The binder covered a mostly β-strand face of a bacterial HicB-like antitoxin, along with part of a neighbouring helix. Exposed aromatic side chains occupied the middle of this surface, with charged ones around the rim.

Target sequence: MVKKIDRNILNYRVIIEKERYENGKIVYSASCPTLGVFDYGDSIEKALKGIKQGIEGVIEFLTEQGKEIPVDYPEESIVTFTQIRVPEKTARLAVA

Starting binder, a 91-residue minibinder: SELDEILKLMEEVENAENPEEFVEKLKKFKIRVAASDDKELQELVSEGGSPKGVSLLELTEGGDPEVFKLMKEIAKDFREILAKYVEKKNQ

All structures here were computed, and every statement about binding is a prediction from a modelled interface rather than a measurement.

The binder's second helix supplied most of the initial contacts, lying across the target's Tyr21, Val27, Phe38 and Tyr40. Its third helix faced the target's Asp42, Lys46 and Lys49. Each design below was made from the running best, initially this starting binder, and compared with it.

Lys39→Ile with Leu57→Asp made predicted binding much weaker. Binder Lys39 had formed a salt bridge with target Asp42, despite lying near the like charges of target Lys25 and Lys46, while binder Leu57 had no steady contact. The variant could not be placed reliably. Losing the bridge or putting a charge in place of a helical leucine could each have been responsible.

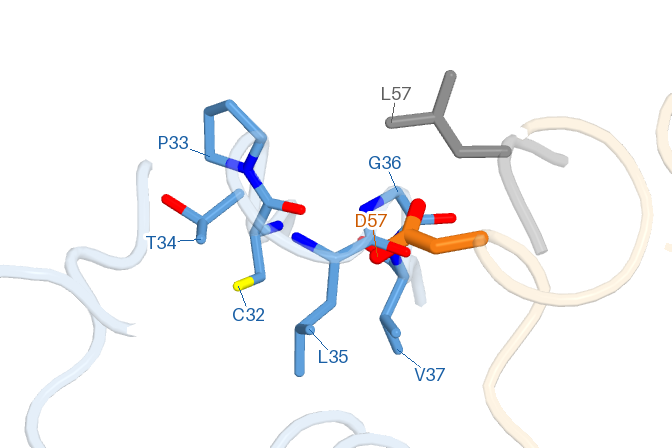
Leu57→Asp laid onto the earlier pose near target Pro33 to Val37, with the old side chain gray, the new one orange and target residues blue. Throughout, dashed lines are the polar contacts of just the one model drawn; the discussion ignores those that don't recur across predictions.

Predicted affinity following Ala34→Gly and Glu47→Asp turned out far lower. Binder Ala34 had nestled against target Val27, Tyr40 and Gly41, and binder Glu47 had paired with target Lys49. No dependable binding mode remained. Glycine removes a methyl group and tends to loosen helices, while aspartate holds its charge on a shorter arm, so either change might have hurt.

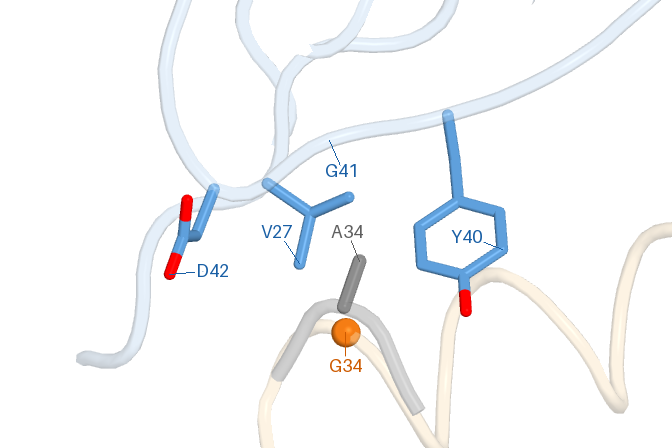
Ala34→Gly beside target Val27, Tyr40, Gly41 and Asp42.

Asp37→Glu and Glu58→Asp gave a binder likely on par with the running best. The salt bridge from binder loop position 37 to target Lys25 faded to a glancing contact, and neither acid at binder position 58 engaged the target steadily. New contacts from binder residues 52 to 54, including a backbone hydrogen bond to target Phe38, may have compensated.

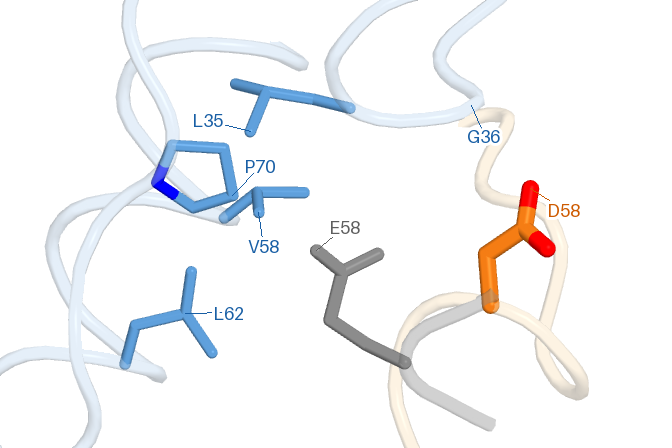
Glu58→Asp near target Leu35, Gly36, Val58 and Leu62.

Given Ala34→Leu and Leu57→Met, the model expected greatly diminished binding. The complex became too uncertain to read contacts from. Leucine may have fitted poorly where alanine had met target Val27, Tyr40 and Gly41. Binder Leu57 had not gripped the target, but its replacement could not be ruled out as a cause.

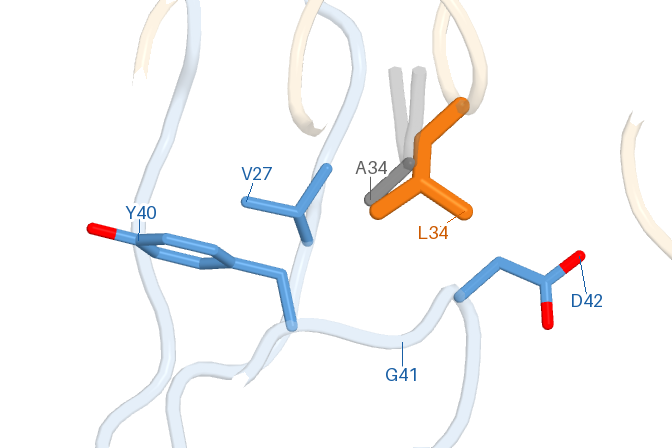
Ala34→Leu facing target Val27, Tyr40 and Gly41.

Lys8→Glu made essentially no difference to predicted binding. Neither residue at this position in the binder's first helix contacted the target consistently, which probably explains why a charge reversal was tolerated. Elsewhere, binder Glu47 picked up a hydrogen bond to target Gln53, without evident benefit.

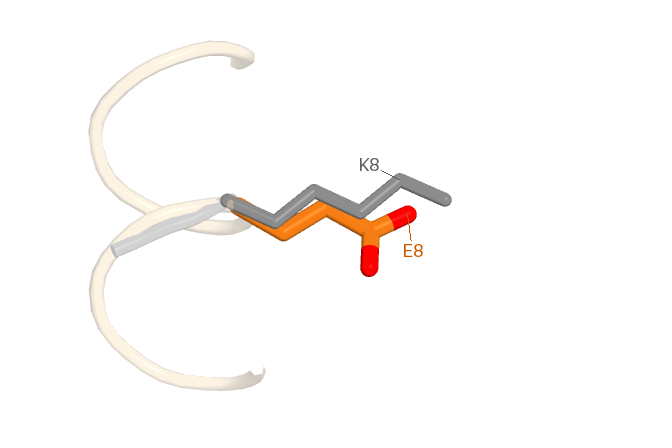
Lys8→Glu, with no target residue close enough to draw.

Computed affinity following Ile74→Arg was about unchanged. This position in the binder's fifth helix had no lasting contact with the target before or after, so the new charge apparently had little to attract or repel across the interface.

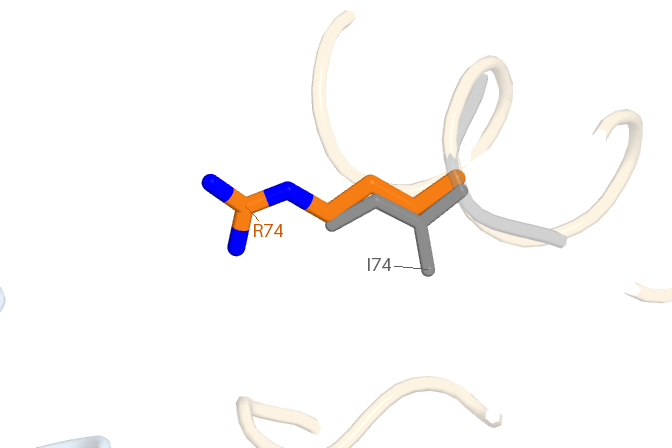
Ile74→Arg, with no target residue near enough to show.

Lys27→Arg produced what was likely a far poorer binder than the running best. Binder Lys27 had rested against target Phe38 and Tyr40, and with arginine the model found no convincing arrangement. Lysine's flexible hydrocarbon stem can lie along aromatic rings, and the broad guanidinium group may have suited that space less well. Keeping the charge was not enough.

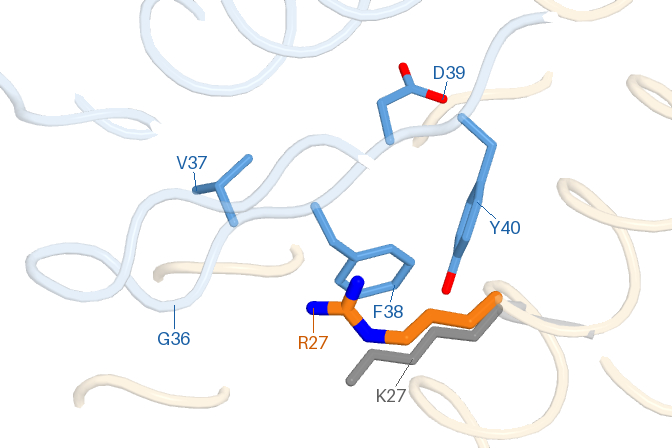
Lys27→Arg laid onto the earlier pose beside target Phe38, Asp39 and Tyr40.

Given Ser36→Ala and Gly53→Leu, the model expected sharply reduced binding. Both binder residues sat in loops, with Ser36 only grazing target Lys25 and Gly53 grazing target Gly54 and Val58. Such light contacts did not explain why the variant lacked a reliable placement. Glycine permits backbone shapes that leucine resists, which is one possible reason, though it was not tested alone.

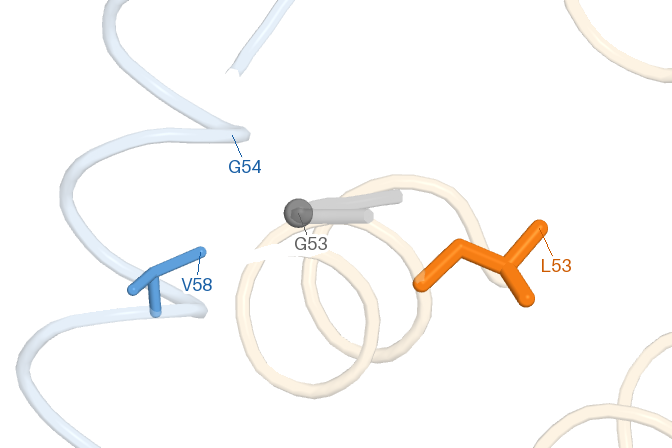
Gly53→Leu superimposed on the earlier pose near target Gly54 and Val58.

Val23→Ile left predicted binding much the same. Both side chains, in the binder's second helix, leaned against target Phe38, and the hydrogen bond from binder Glu47 to target Gln53 appeared again. Either branched hydrophobe seemed adequate for covering this part of the ring.

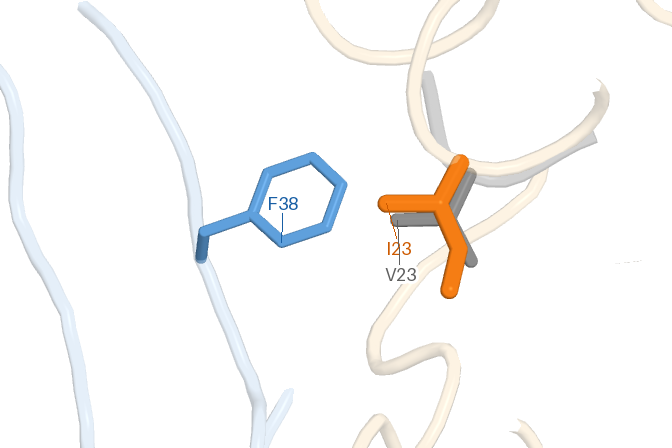
Val23→Ile next to target Phe38.

Modelled affinity following Ala34→Arg turned out much lower, this time with no second substitution involved. Alanine's close approach to target Val27, Tyr40 and Gly41 gave way to a complex that could not be modelled with confidence. A long, charged side chain was probably hard to accommodate where the helix lay so near the sheet.

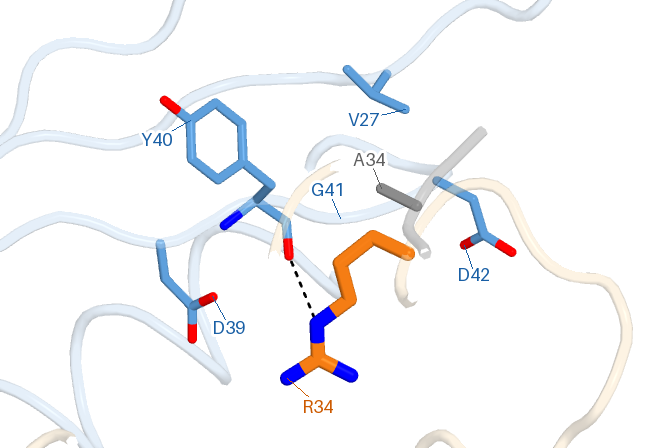
Ala34→Arg among target Val27, Asp39, Tyr40, Gly41 and Asp42.

Glu47→Lys in the binder's third helix likely made it a far poorer binder than the running best. The acid that had paired with target Lys49 became a like charge, and no trustworthy pose emerged. Trading attraction for repulsion was the natural explanation.

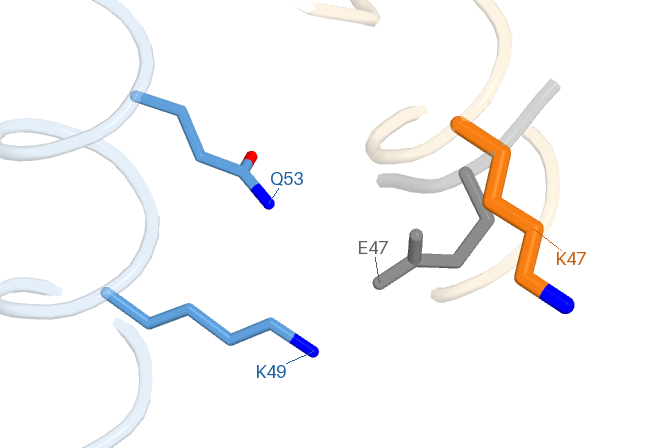
Glu47→Lys laid onto the earlier pose opposite target Lys49 and Gln53.

Given Glu47→Gln, the model expected diminished binding. Glutamine has nearly the shape of glutamate but no charge, and it lost the bridge to target Lys49 without finding another steady partner. New backbone hydrogen bonds from binder Gly53 and Ser55 to target Phe38 and Gly36 did not make up the difference. Removing the charge cost less than reversing it, which suggested that this ion pair mattered.

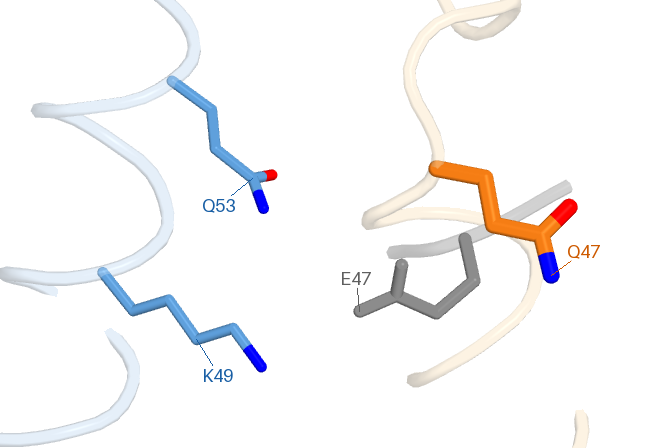
Glu47→Gln facing target Lys49 and Gln53.

Arg32→Met made predicted binding far weaker. Binder Arg32 had lain against target Tyr21, whereas the methionine variant had no well-defined position on the target. Arginine can combine stacking with a cation–π attraction to an aromatic ring, and methionine cannot supply the charge. That might account for the loss, though the contacts alone did not establish it.

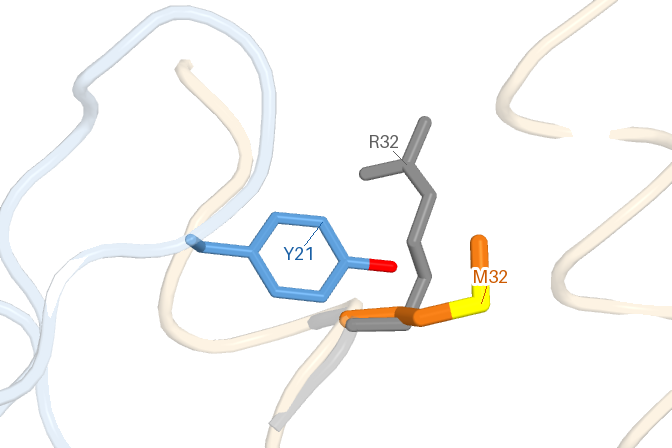
Arg32→Met placed on the earlier pose beside target Tyr21.

Expected affinity following Lys27→Phe and Ala35→Leu came out lower. Binder Phe27 still met target Phe38 and Tyr40. Binder Leu35 kept alanine's contact with target Tyr21, reached target Val27 and made a backbone hydrogen bond to target Lys25. Further contacts formed around binder residues 56 and 58, but binder Lys30 came off target Phe38 and binder Arg32 off target Tyr21. The added bulk may have displaced useful neighbours.

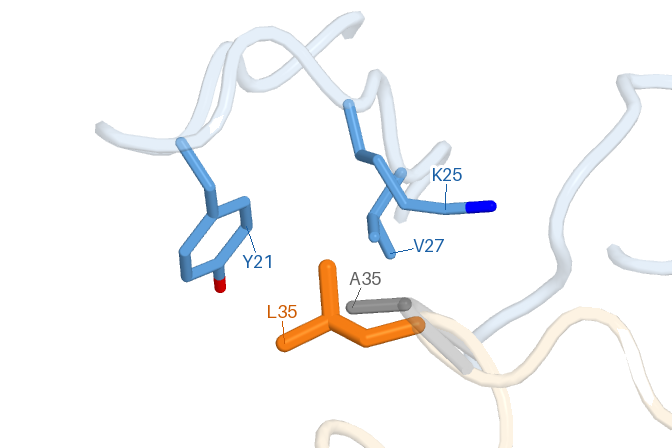
Ala35→Leu near target Tyr21, Lys25 and Val27.

Ala34→Tyr with Gln42→Glu yielded a likely poorer binder than the running best. Binder Tyr34 retained alanine's partners, reached target Lys25 and hydrogen-bonded to the backbone of target Asp42, so a large residue could be accommodated here. However, binder Val23, Lys27 and Ile31 each lost contact with a target aromatic ring, suggesting that the helix had shifted. Binder Glu42 also lost glutamine's hydrogen bonds to target Asp42 and Lys46, perhaps because the acids repelled. The two effects could not be separated.

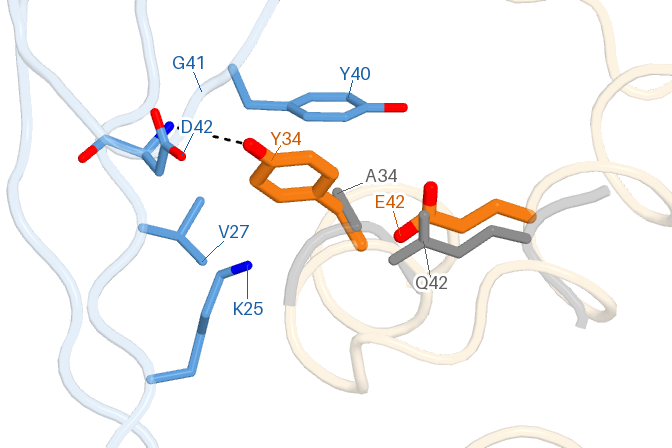
Ala34→Tyr and Gln42→Glu, with the old binder laid onto the new pose near target Lys25, Val27, Tyr40 and Asp42.

Given Lys27→Tyr, the model expected reduced binding. The tyrosine touched target Phe38 and Tyr40 just as lysine had, but binder Lys30 lost its contact with target Tyr40. Considered alongside the arginine and phenylalanine designs, this suggested that the site preferred a slender side chain to one with a broad, flat group.

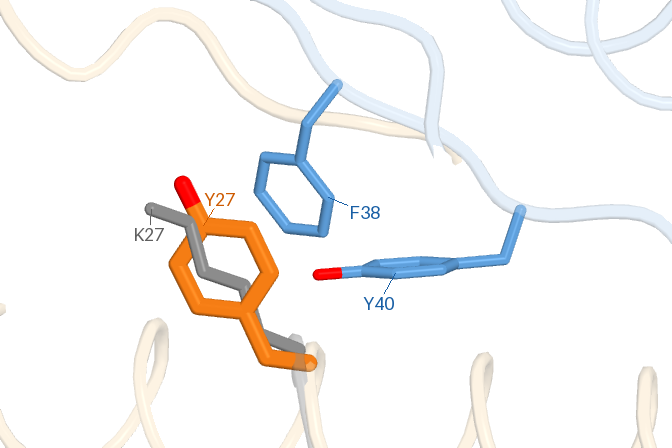
Lys27→Tyr against target Phe38 and Tyr40.

Ile31→Val together with Glu58→Gln made predicted binding stronger. The smaller valine preserved the binder's contacts with target Tyr21 and Tyr40, while Gln58, in the binder's fourth helix, settled against target Phe61 where glutamate had lacked a steady partner. A neutral amide may be easier to bring against a hydrophobic surface, although neither substitution could be credited alone. Both were carried forward in the new running best.

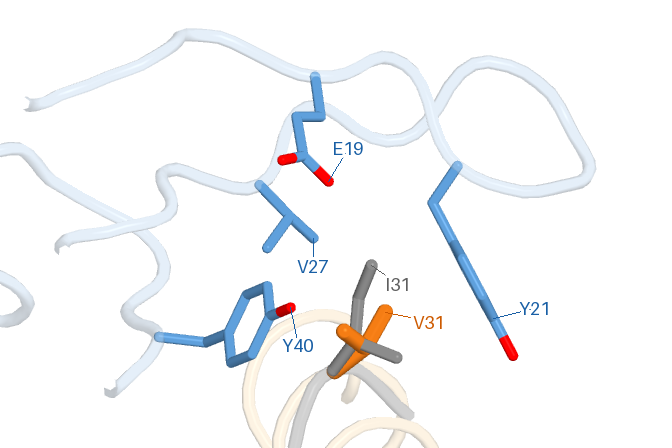
Ile31→Val near target Glu19, Tyr21, Val27 and Tyr40.

Predicted affinity following Val31→Lys turned out higher. Binder Lys31 maintained the contacts with target Tyr21 and Tyr40 and added a salt bridge to target Glu19, while the backbone of binder Ala35 gained a hydrogen bond to target Asn23. Lysine apparently did two jobs, covering the rings with its stem and reaching an acid with its tip. This design, still carrying Gln58, became the running best.

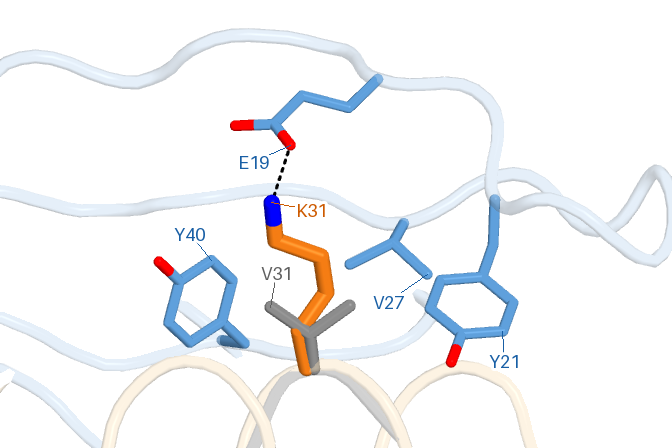
Val31→Lys with target Glu19, Tyr21, Val27 and Tyr40.

Lys31→His gave a binder likely poorer than the running best. Histidine touched target Tyr21, Val27 and Tyr40, but offered target Glu19 a hydrogen bond in place of the salt bridge. Binder Lys27 also slipped off target Tyr40. A shorter, mostly neutral ring seemed an inferior match for the acid, and lysine was retained.

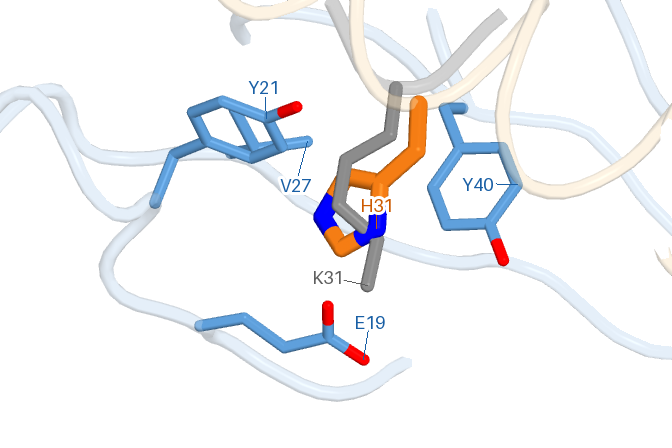
Lys31→His beside target Glu19, Tyr21, Val27 and Tyr40.

The best design overall therefore differed from the start by Ile31→Lys and Glu58→Gln. It had a confidently modelled interface and was predicted to bind far better than the starting binder.

Final sequence: SELDEILKLMEEVENAENPEEFVEKLKKFKKRVAASDDKELQELVSEGGSPKGVSLLQLTEGGDPEVFKLMKEIAKDFREILAKYVEKKNQ

In this complex, binder Gln58 hydrogen-bonded to the backbone of target Pro33 and Thr34, while binder Leu59 and Val67 covered target Phe61. Binder Gly53 and Ser55 made backbone hydrogen bonds to target Phe38 and Gly36.

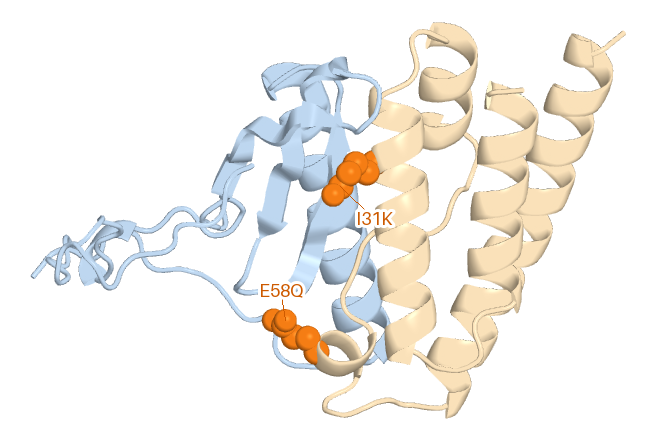
The whole final complex, with the target pale blue, the binder pale orange and the side chains that differ from the start as orange spheres.

For this target, the predictions favored a helix lying closely across its Tyr21, Phe38 and Tyr40. On the binder, that meant a modest hydrophobe at 23, lysine at 27, arginine at 32 and alanine at 34, plus a lysine at 31 that could reach target Glu19. Around the rim, they favored binder Glu47 opposite target Lys49. Glutamine at 58, and retaining Ala35, Lys39, Gln42 and Gly53, had support only from paired substitutions, while binder positions 8 and 74 tolerated the changes tried.

The predictions argued against broad side chains at binder position 27, replacing Ala34 or Arg32, and neutralizing or reversing the charge at 47. Larger residues that gained contacts of their own repeatedly coincided with neighbours losing theirs. The favored side chains covered the target's aromatic rings without disturbing the rest of the helix and met nearby charges with their opposites.